# Antibody Fv variants against a phage protein

Phage protein target: MIITGMKHFESVCQKKLVEWYNKNRSETPIDLGDVFIVWSCKTLQNYKCLVSTAVSGDGIYAEYTFNGDKQELYEDVYKKLTNTCHKDE

Starting Fv, numbered sequentially along each chain: VH: QVQLVQSGAEVKKPGASVKVSCKASGYDFEAWSIHWVRQAPGQGLEWMGRIHLLDGETKYAPRLQDRVTMTRDTSTSTVYMELSSLRSEDTAVYYCARLGLYREGLPDYWGQGTTVTVSS VL: DVVMTQSPLSLPVTLGQPASISCKSSQSLLDDNGVNALNWFQQRPGQSPRRLIYEASNRDSGVPDRFSGSGSGTDFTLKISRVEAEDVGVYYCMQYIKAPLTFGQGTRLEIK

Backbone model:
């Protein structure tokens, strides 16, 4: 895999999450506009970003790591288990 | 401003094909699927299918899937819907639409409609 | 296919009076996230459709607050608290829990 910069990396990751989502949760597929970059960073030839969806209540969150030396992209997909508001005390 | 502008009205004979265009502007063309919905005279709305503009993947209503083809041209931001083997019951207004199904608060946008008349 | 059934199909209403439109689905529209995959559309005479309500109960921006949606699962309702002349048209519910996307038959709202 060839990555030409941060914007390219982010675009690849957004597309990967849409593909993953539509393969794994695809009753009705989502669009590229339904995903967004949470944050991204670059250190030397390595990239990392976090991508989430705007789909109501799905709790999906993905971490992408590009190893520039190996030119390999790693995708870790997470699902939120709970959301609790602690308001006492 | 988001716009979907469709090609003009068409008159066709049974057995012919029609290809309707839908040109998108005012947003990132690849970010959103385009759906096609038709409406026969005096009738309700019928979903025909959609094209996922990121990758060109299509999903068609089973009733139409042997006759409908949806394609895209990213360089002109245009989607096409082609319906073949036309019958009189295909007489309808054909709409393209960006429906925004999952994005909270994203408004829908519809083309102005294209009238296709199939008559002998 | 998910069958969407609207009632009534014709709805004559006096200006200023309330209107209520029912939409029933042949299967639950609740997704795994507890969201109802149902939208309501308005089509004014001679115009393209426009969405009024998304996810069964949320009004789109620019939609008057006299429109409200309610219901869950298989039974849904669109209400207009005080009908105005501009509300004339056909109203459709549409499900998107499963392809093919399907609409109700439509409810024609007319002023008496």
């Amino acid at each position: 895999m060839i990555i030409t910069g941060m914007k390219h990396f982010e675009s690849v990751c957004q597309k990967k999450l849409v593909e993953w989502y539509n393969k794994n949760r695809s009753e009705t597929p989502i669009d590229l506009g339904d995903v967004f970059i949470v944050w991204s960073c670059k250190t030397l030839q390595n990239y990392k970003c976090l991508v989430s969806t705007a789909v109501s209540g799905d709790g999906i969150y993905a971490e992408y790591t590009f190893n520039g030396d190996k030119q390999e992209l790693y995708e870790d997909v997470y699902k939120k288990l709970t959301n609790t508001c602690h308001k006492d005390e | 401003q988001v716009q979907l502008v469709q090609s003009g009205a068409e008159v066709k004979k049974p057995g012919a094909s029609v290809k309707v265009s839908c040109k998108a502007s005012g947003y990132d063309f690849e970010a959103w699927s385009i759906h096609w919905v038709r409406q026969a005279p005096g009738q309700g709305l019928e979903w025909m299918g959609r094209i996922h503009l990121l990758d060109g993947e299509t999903k068609y209503a089973p009733r139409l899937q042997d006759r409908v083809t949806m394609t895209r041209d990213t360089s002109t931001s245009t989607v096409y819907m082609e319906l073949s083997s036309l019958r009189s019951e295909d007489t309808a207004v054909y709409y393209c639409a960006r429906l925004g199904l999952y994005r909270e608060g994203l408004p829908d946008y519809w083309g102005q409609g294209t009238t296709v008349t199939v008559s002998s | 296919d998910v069958v969407m059934t609207q009632s009534p199909l014709s709805l004559p209403v006096t200006l200023g009076q309330p209107a209520s439109i029912s939409c029933k689905s042949s299967q639950s529209l609740l997704d795994d996230n507890g969201v109802n995959a149902l939208n309501w559309f308005q089509q004014r005479p001679g115009q393209s459709p426009r969405r009024l309500i998304y996810e069964a109960s949320n009004r789109d921006s620019g939609v008057p607050d006299r429109f409200s949606g309610s219901g869950s699962g298989t039974d849904f309702t669109l209400k207009i608290s005080r009908v105005e002349a501009e509300d004339v048209g056909v109203y459709y519910c549409m499900q998107y829990i499963k392809a093919p996307l399907t609409f109700g038959q439509g409810t024609r709202l007319e002023i008496k």

All structures and binding effects were computed and would need confirming by experiment.

## Light-chain Asn33Gln

The predicted binding call for Asn33Gln was a loss. In CDR-L1, glutamine still lay against target Gly57 and Asp58 but lacked asparagine's hydrogen bond to the Ser56 backbone, perhaps because it was too long. A new salt bridge between light-chain Asp32 and target Arg25 did not compensate.

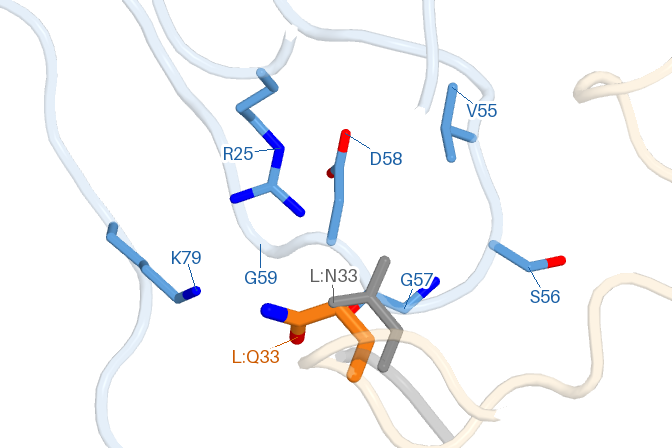
Light-chain Asn33Gln (old side chain gray, new orange) near target Ser56, Gly57 and Asp58 (blue). Here and below, any dashes link polar atoms that lie close in one sampled model; the text counts only contacts that most of the models share.

## Heavy-chain Leu54Tyr

The Leu54Tyr candidate was predicted to bind about as strongly as the running best and was set aside. Both side chains at this CDR-H2 position contacted target Lys15, Val18 and Leu32, so the ring reached no new partner.

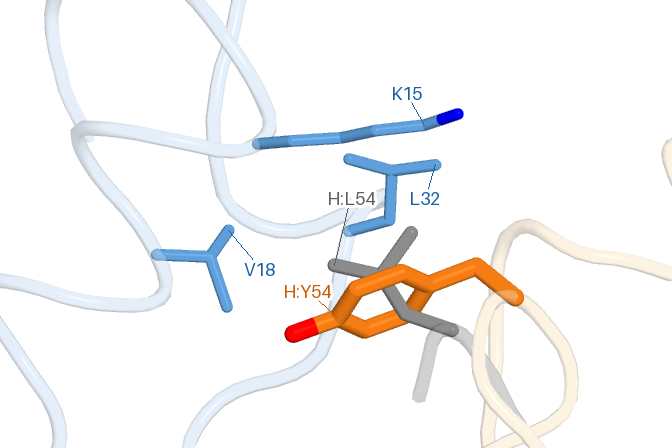
Heavy-chain Leu54Tyr with target Lys15, Val18 and Leu32.

## Light-chain Ala99Leu

In the model, Ala99Leu left binding no better or worse and was not kept. Alanine in CDR-L3 only grazed target Thr28, and leucine found no lasting contact.

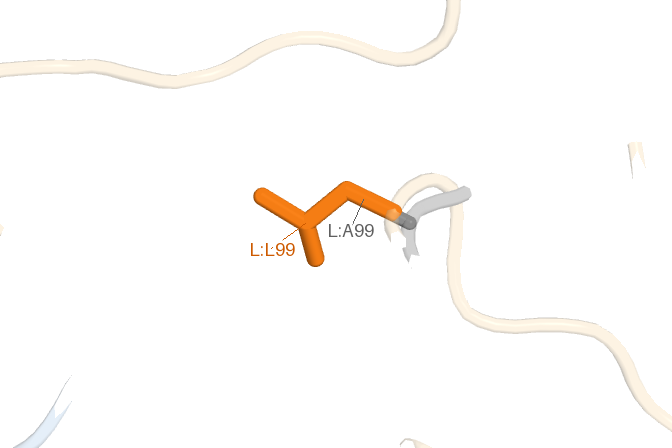
Light-chain Ala99Leu, with no target residue near enough to draw.

## Heavy-chain Tyr102His with light-chain Val35Tyr and Ile97Thr

Incorporating these mutations left predicted affinity about the same, so the starting Fv remained the running best. Heavy-chain His102 in CDR-H3 reproduced tyrosine's hydrogen bond to the target Thr28 backbone and its packing against Thr28, Ile30 and Val55. Light-chain Tyr35 extended valine's contact with target Ser56 to Gly57, while light-chain position 97 stayed peripheral.

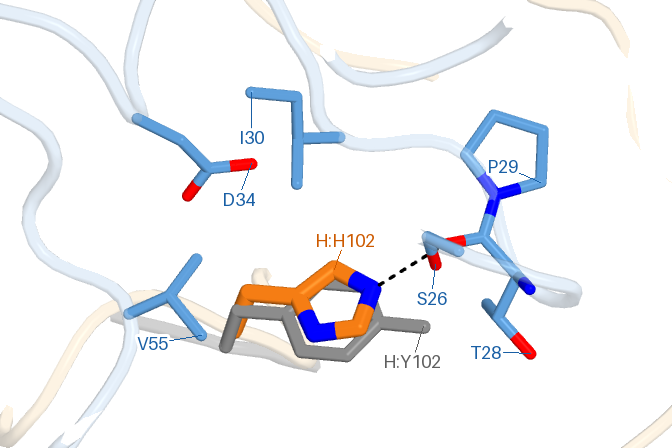
Heavy-chain Tyr102His beside target Thr28, Ile30 and Val55.

## Heavy-chain Ala31Lys with light-chain Lys98His and Ala99Leu

This candidate's modelled hold on the target was stronger, and it became the running best. Heavy-chain Lys31 in CDR-H1 kept the backbone hydrogen bonds to target Leu32 and Gly33 and added packing against Gly33. The previously marginal light-chain positions engaged: His98 hydrogen-bonded to target Glu27, as did the backbone of Leu99, which also rested against Glu27 and Thr28. Light-chain Asn33 gained hydrogen bonds to target Asp58 and Lys79. No mutation could be credited individually.

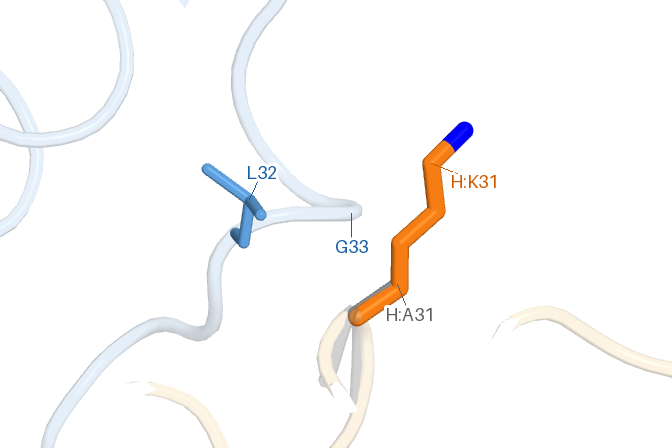
Heavy-chain Ala31Lys with target Leu32 and Gly33.

## Light-chain Asn33Glu

Computation placed Asn33Glu far below the running best. Glutamate formed a salt bridge with target Lys80 but gave up hydrogen bonds to Arg25, Asp58, Lys79 and the Ser56 backbone. Light-chain Glu55 also lost its bond to target Ser56. A longer, charged side chain apparently suited this polar network poorly.

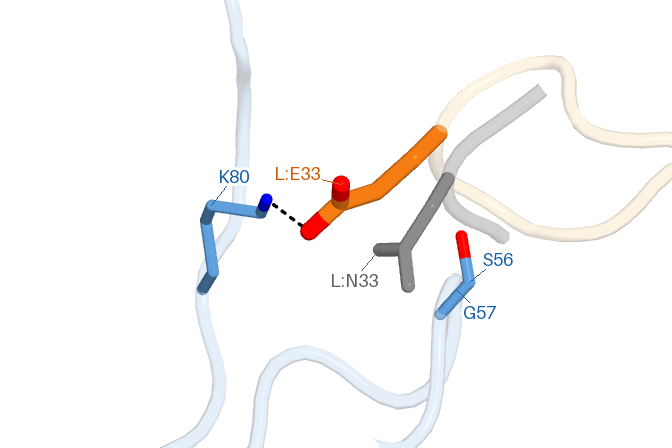
Light-chain Asn33Glu near target Ser56, Gly57 and Lys80, with the old binder laid onto the new pose.

## Heavy-chain Leu54Tyr

The predicted call for Leu54Tyr was now a gain, and it was carried forward. In this background leucine touched only target Lys15, whereas tyrosine also reached Val18 and Leu32. The larger side chain may have helped only where leucine left this hydrophobic patch uncovered.

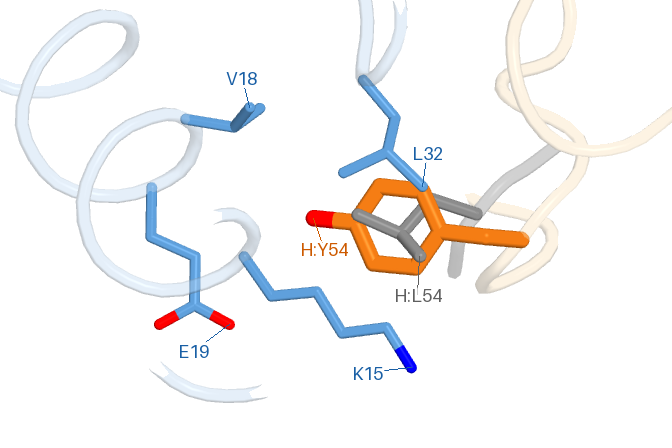
Heavy-chain Leu54Tyr with target Lys15, Val18, Glu19 and Leu32.

## Light-chain Leu99Lys

The Leu99Lys candidate was predicted to bind far less strongly than the running best. Rather than pairing with acidic target Glu27, lysine lay against Pro29, losing leucine's backbone hydrogen bond to Glu27 and its packing with Glu27 and Thr28. Hydrogen bonds from other loops to target Ser26, Leu32 and Ser56 also disappeared, suggesting a wider disturbance.

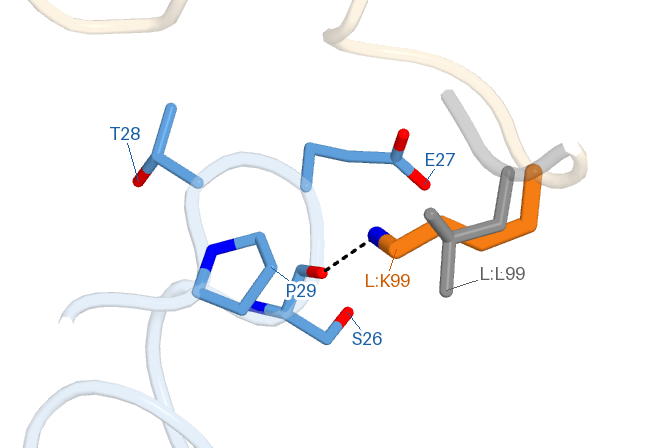
Light-chain Leu99Lys beside target Glu27, Thr28 and Pro29.

## Heavy-chain Leu53Thr, Gly100Ile and Tyr102His

In the model, these mutations together improved binding, and all were kept. Positions 53 and 100 made no persistent target contact before or after. His102 retained the hydrogen bond to the target Thr28 backbone, lost tyrosine's bond to Ser26, and added bonds to the Pro29 and Ser56 backbones. Their separate contributions were unresolved.

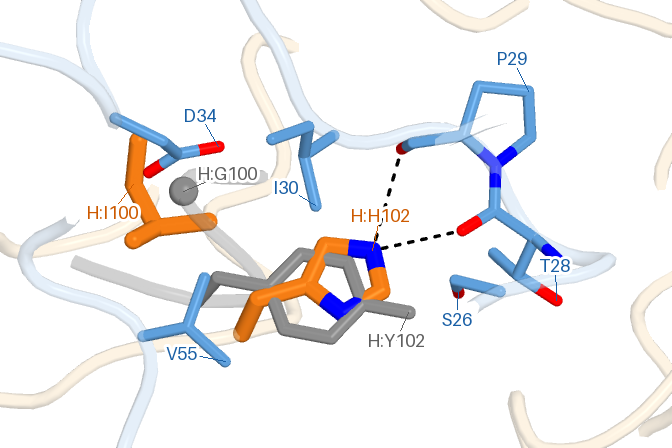
Heavy-chain Tyr102His and Gly100Ile with target Thr28, Pro29, Ile30 and Val55.

## Light-chain Leu99Ala

Incorporating Leu99Ala reduced predicted affinity. Alanine preserved the backbone hydrogen bond to target Glu27 but not the packing against Glu27 and Thr28. Leucine's bulk therefore seemed useful once this part of CDR-L3 was engaged.

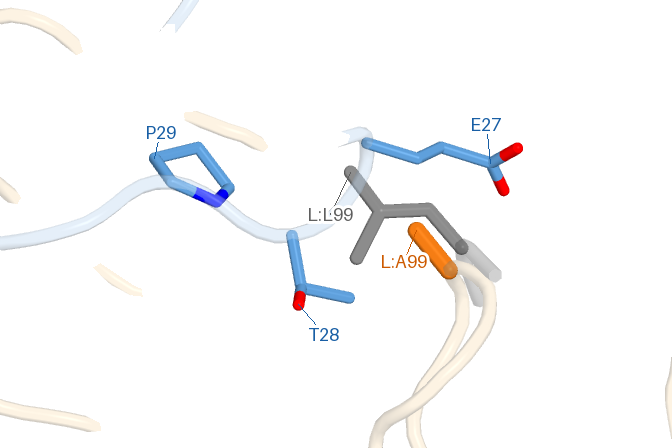
Light-chain Leu99Ala beside target Glu27, Thr28 and Pro29.

## Light-chain Tyr96Phe, His98Phe and Leu99Arg

This candidate's modelled hold was far weaker. Position 96 lost its backbone hydrogen bond to target Thr28, and positions 98 and 99 disengaged from target Glu27. Heavy-chain His102 also lost its bond to the target Thr28 backbone. Phenylalanine lacks histidine's hydrogen-bonding ring nitrogens, but no single cause was isolated.

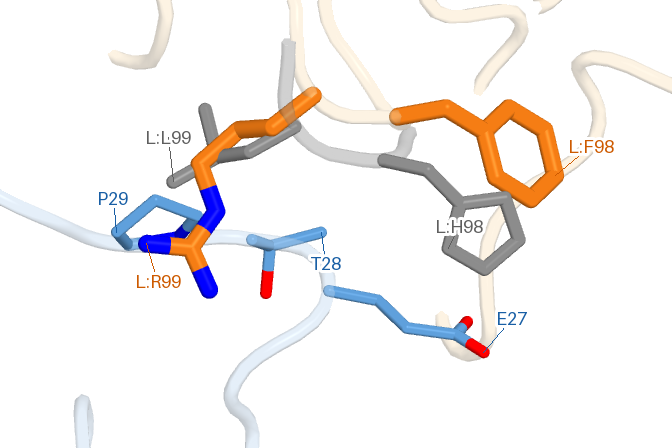
Light-chain Leu99Arg and His98Phe with target Glu27, Thr28 and Pro29.

## Heavy-chain His102Tyr

Computation placed His102Tyr about level with the running best, and histidine stayed. Tyrosine traded hydrogen bonds to the target Pro29 and Ser56 backbones for bonding to Ser26. Both rings bonded to the target Thr28 backbone and covered Ile30 and Val55, which probably made them interchangeable.

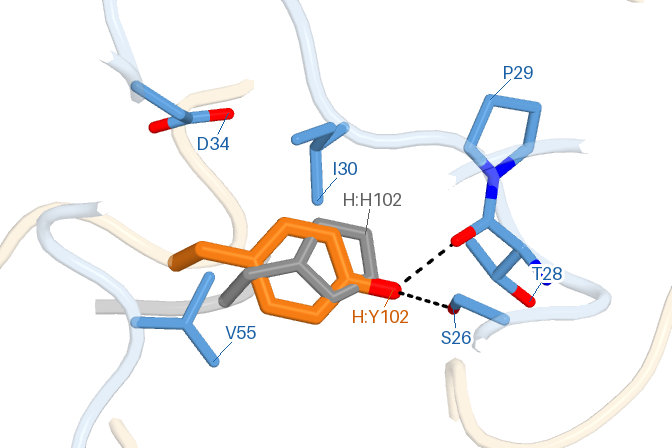
Heavy-chain His102Tyr with target Ser26, Thr28, Ile30 and Val55.

## Heavy-chain His52Ala

The predicted call for His52Ala was a gain, making it the running best. Histidine in CDR-H2 had only brushed target Asp31 in this background, and alanine made no stable contact. However, heavy-chain Arg50 gained a salt bridge with target Asp31, possibly because the smaller neighbour gave it room.

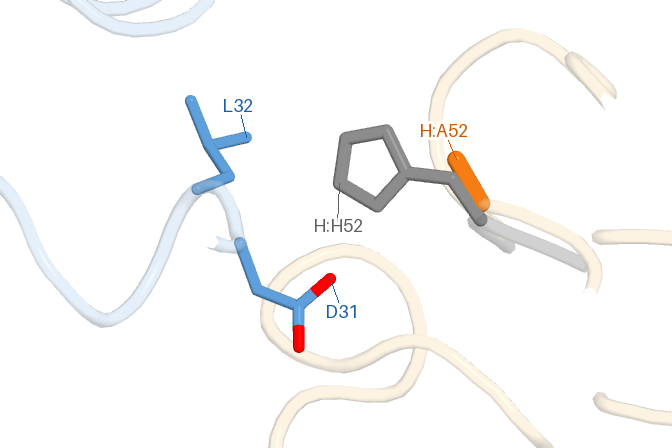
Heavy-chain His52Ala near target Asp31 and Leu32.

## Light-chain Asp32Phe

The Asp32Phe candidate was predicted to bind about as strongly as the running best and was not kept. Aspartate had skimmed target Arg25, whereas phenylalanine lay against Tyr21, Arg25 and Ser26. The contacts did not explain why this extra packing brought no benefit.

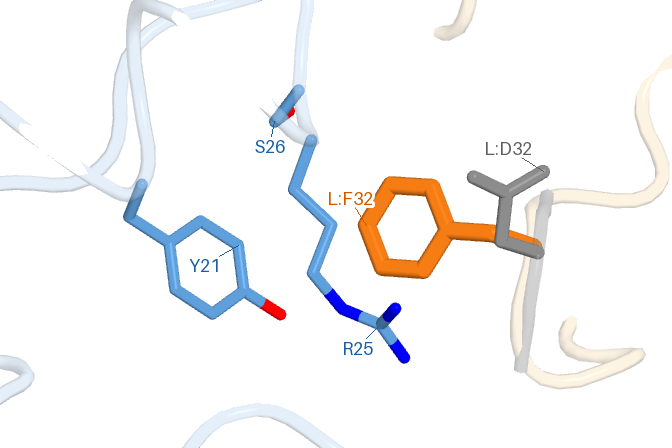
Light-chain Asp32Phe with target Tyr21, Arg25 and Ser26.

## Heavy-chain Arg50Leu and Glu104Arg with light-chain Leu99His

In the model, this combination left binding essentially unchanged and was set aside. Heavy-chain Leu50 still touched target Pro29 but could not form the Asp31 salt bridge, and heavy-chain position 104 remained marginal. Light-chain His99 kept the backbone hydrogen bond to target Glu27. New contacts, from heavy-chain Lys59 to target Glu27 and light-chain Leu101 to target Thr28, may have offset the loss.

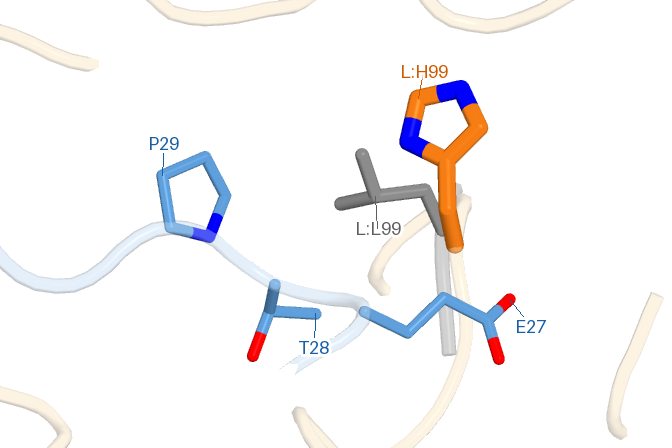
Light-chain Leu99His beside target Glu27, Thr28 and Pro29.

## Heavy-chain His102Gly with light-chain Asp32Tyr and Asn33Asp

Incorporating these mutations reduced predicted affinity. Heavy-chain Gly102 gave up histidine's hydrogen bonds and its packing across target Thr28, Pro29, Ile30 and Val55. Light-chain Tyr32 settled against target Arg25. Light-chain Asp33 formed salt bridges with target Arg25 and Lys79 but lost the bond to the Ser56 backbone. Losses on either chain could have been responsible.

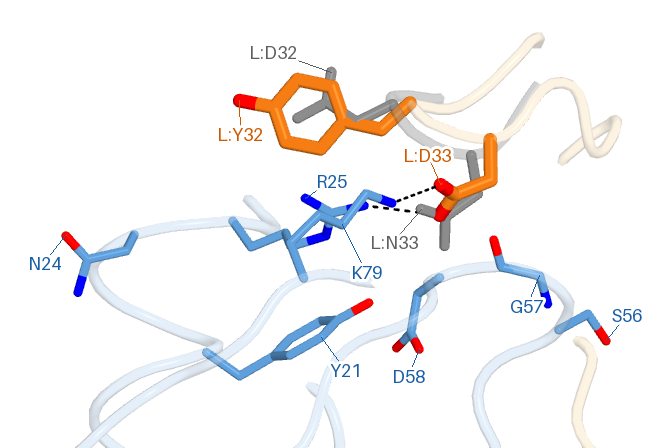
Light-chain Asn33Asp and Asp32Tyr near target Arg25, Ser56 and Lys79.

## Overall best design

The His52Ala candidate ranked highest, with predicted binding far better than the starting Fv. It carried heavy-chain Ala31Lys, His52Ala, Leu53Thr, Leu54Tyr, Gly100Ile and Tyr102His, plus light-chain Lys98His and Ala99Leu.

Sequence: VH: QVQLVQSGAEVKKPGASVKVSCKASGYDFEKWSIHWVRQAPGQGLEWMGRIATYDGETKYAPRLQDRVTMTRDTSTSTVYMELSSLRSEDTAVYYCARLILHREGLPDYWGQGTTVTVSS VL: DVVMTQSPLSLPVTLGQPASISCKSSQSLLDDNGVNALNWFQQRPGQSPRRLIYEASNRDSGVPDRFSGSGSGTDFTLKISRVEAEDVGVYYCMQYIHLPLTFGQGTRLEIK

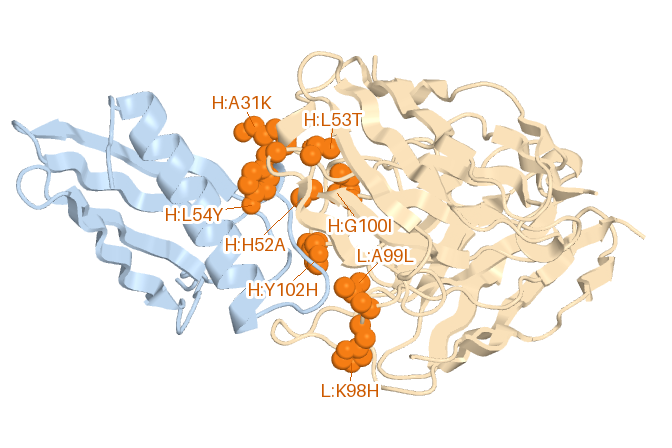
The final complex, with the target pale blue, the binder pale orange and side chains differing from the start as orange spheres.

## What the predictions favored

The predictions favored hydrogen bonding and close packing along target Glu27 to Gly33 and around Ser56, with many bonds involving backbone atoms.

On the heavy chain, positions 31 to 33 held the target around Asp31, and either histidine or tyrosine at 102 covered target Ile30 and Val55. Small alanine was preferred at 52 alongside Arg50, although that arginine was replaceable in one combination. Tyrosine at 54 was favored where leucine fell short of target Val18 and Leu32.

On the light chain, the preference was for short, neutral asparagine at 33, bonded to the target Ser56 backbone, and for hydrogen-bonding His98 with hydrophobic Leu99 against target Glu27 and Thr28. The predictions argued against glutamine or glutamate at 33, lysine at 99, and combinations that detached CDR-L3 or stripped the ring from heavy-chain position 102. Extra packing or a new salt bridge did not reliably improve predicted binding, particularly when existing hydrogen bonds were lost.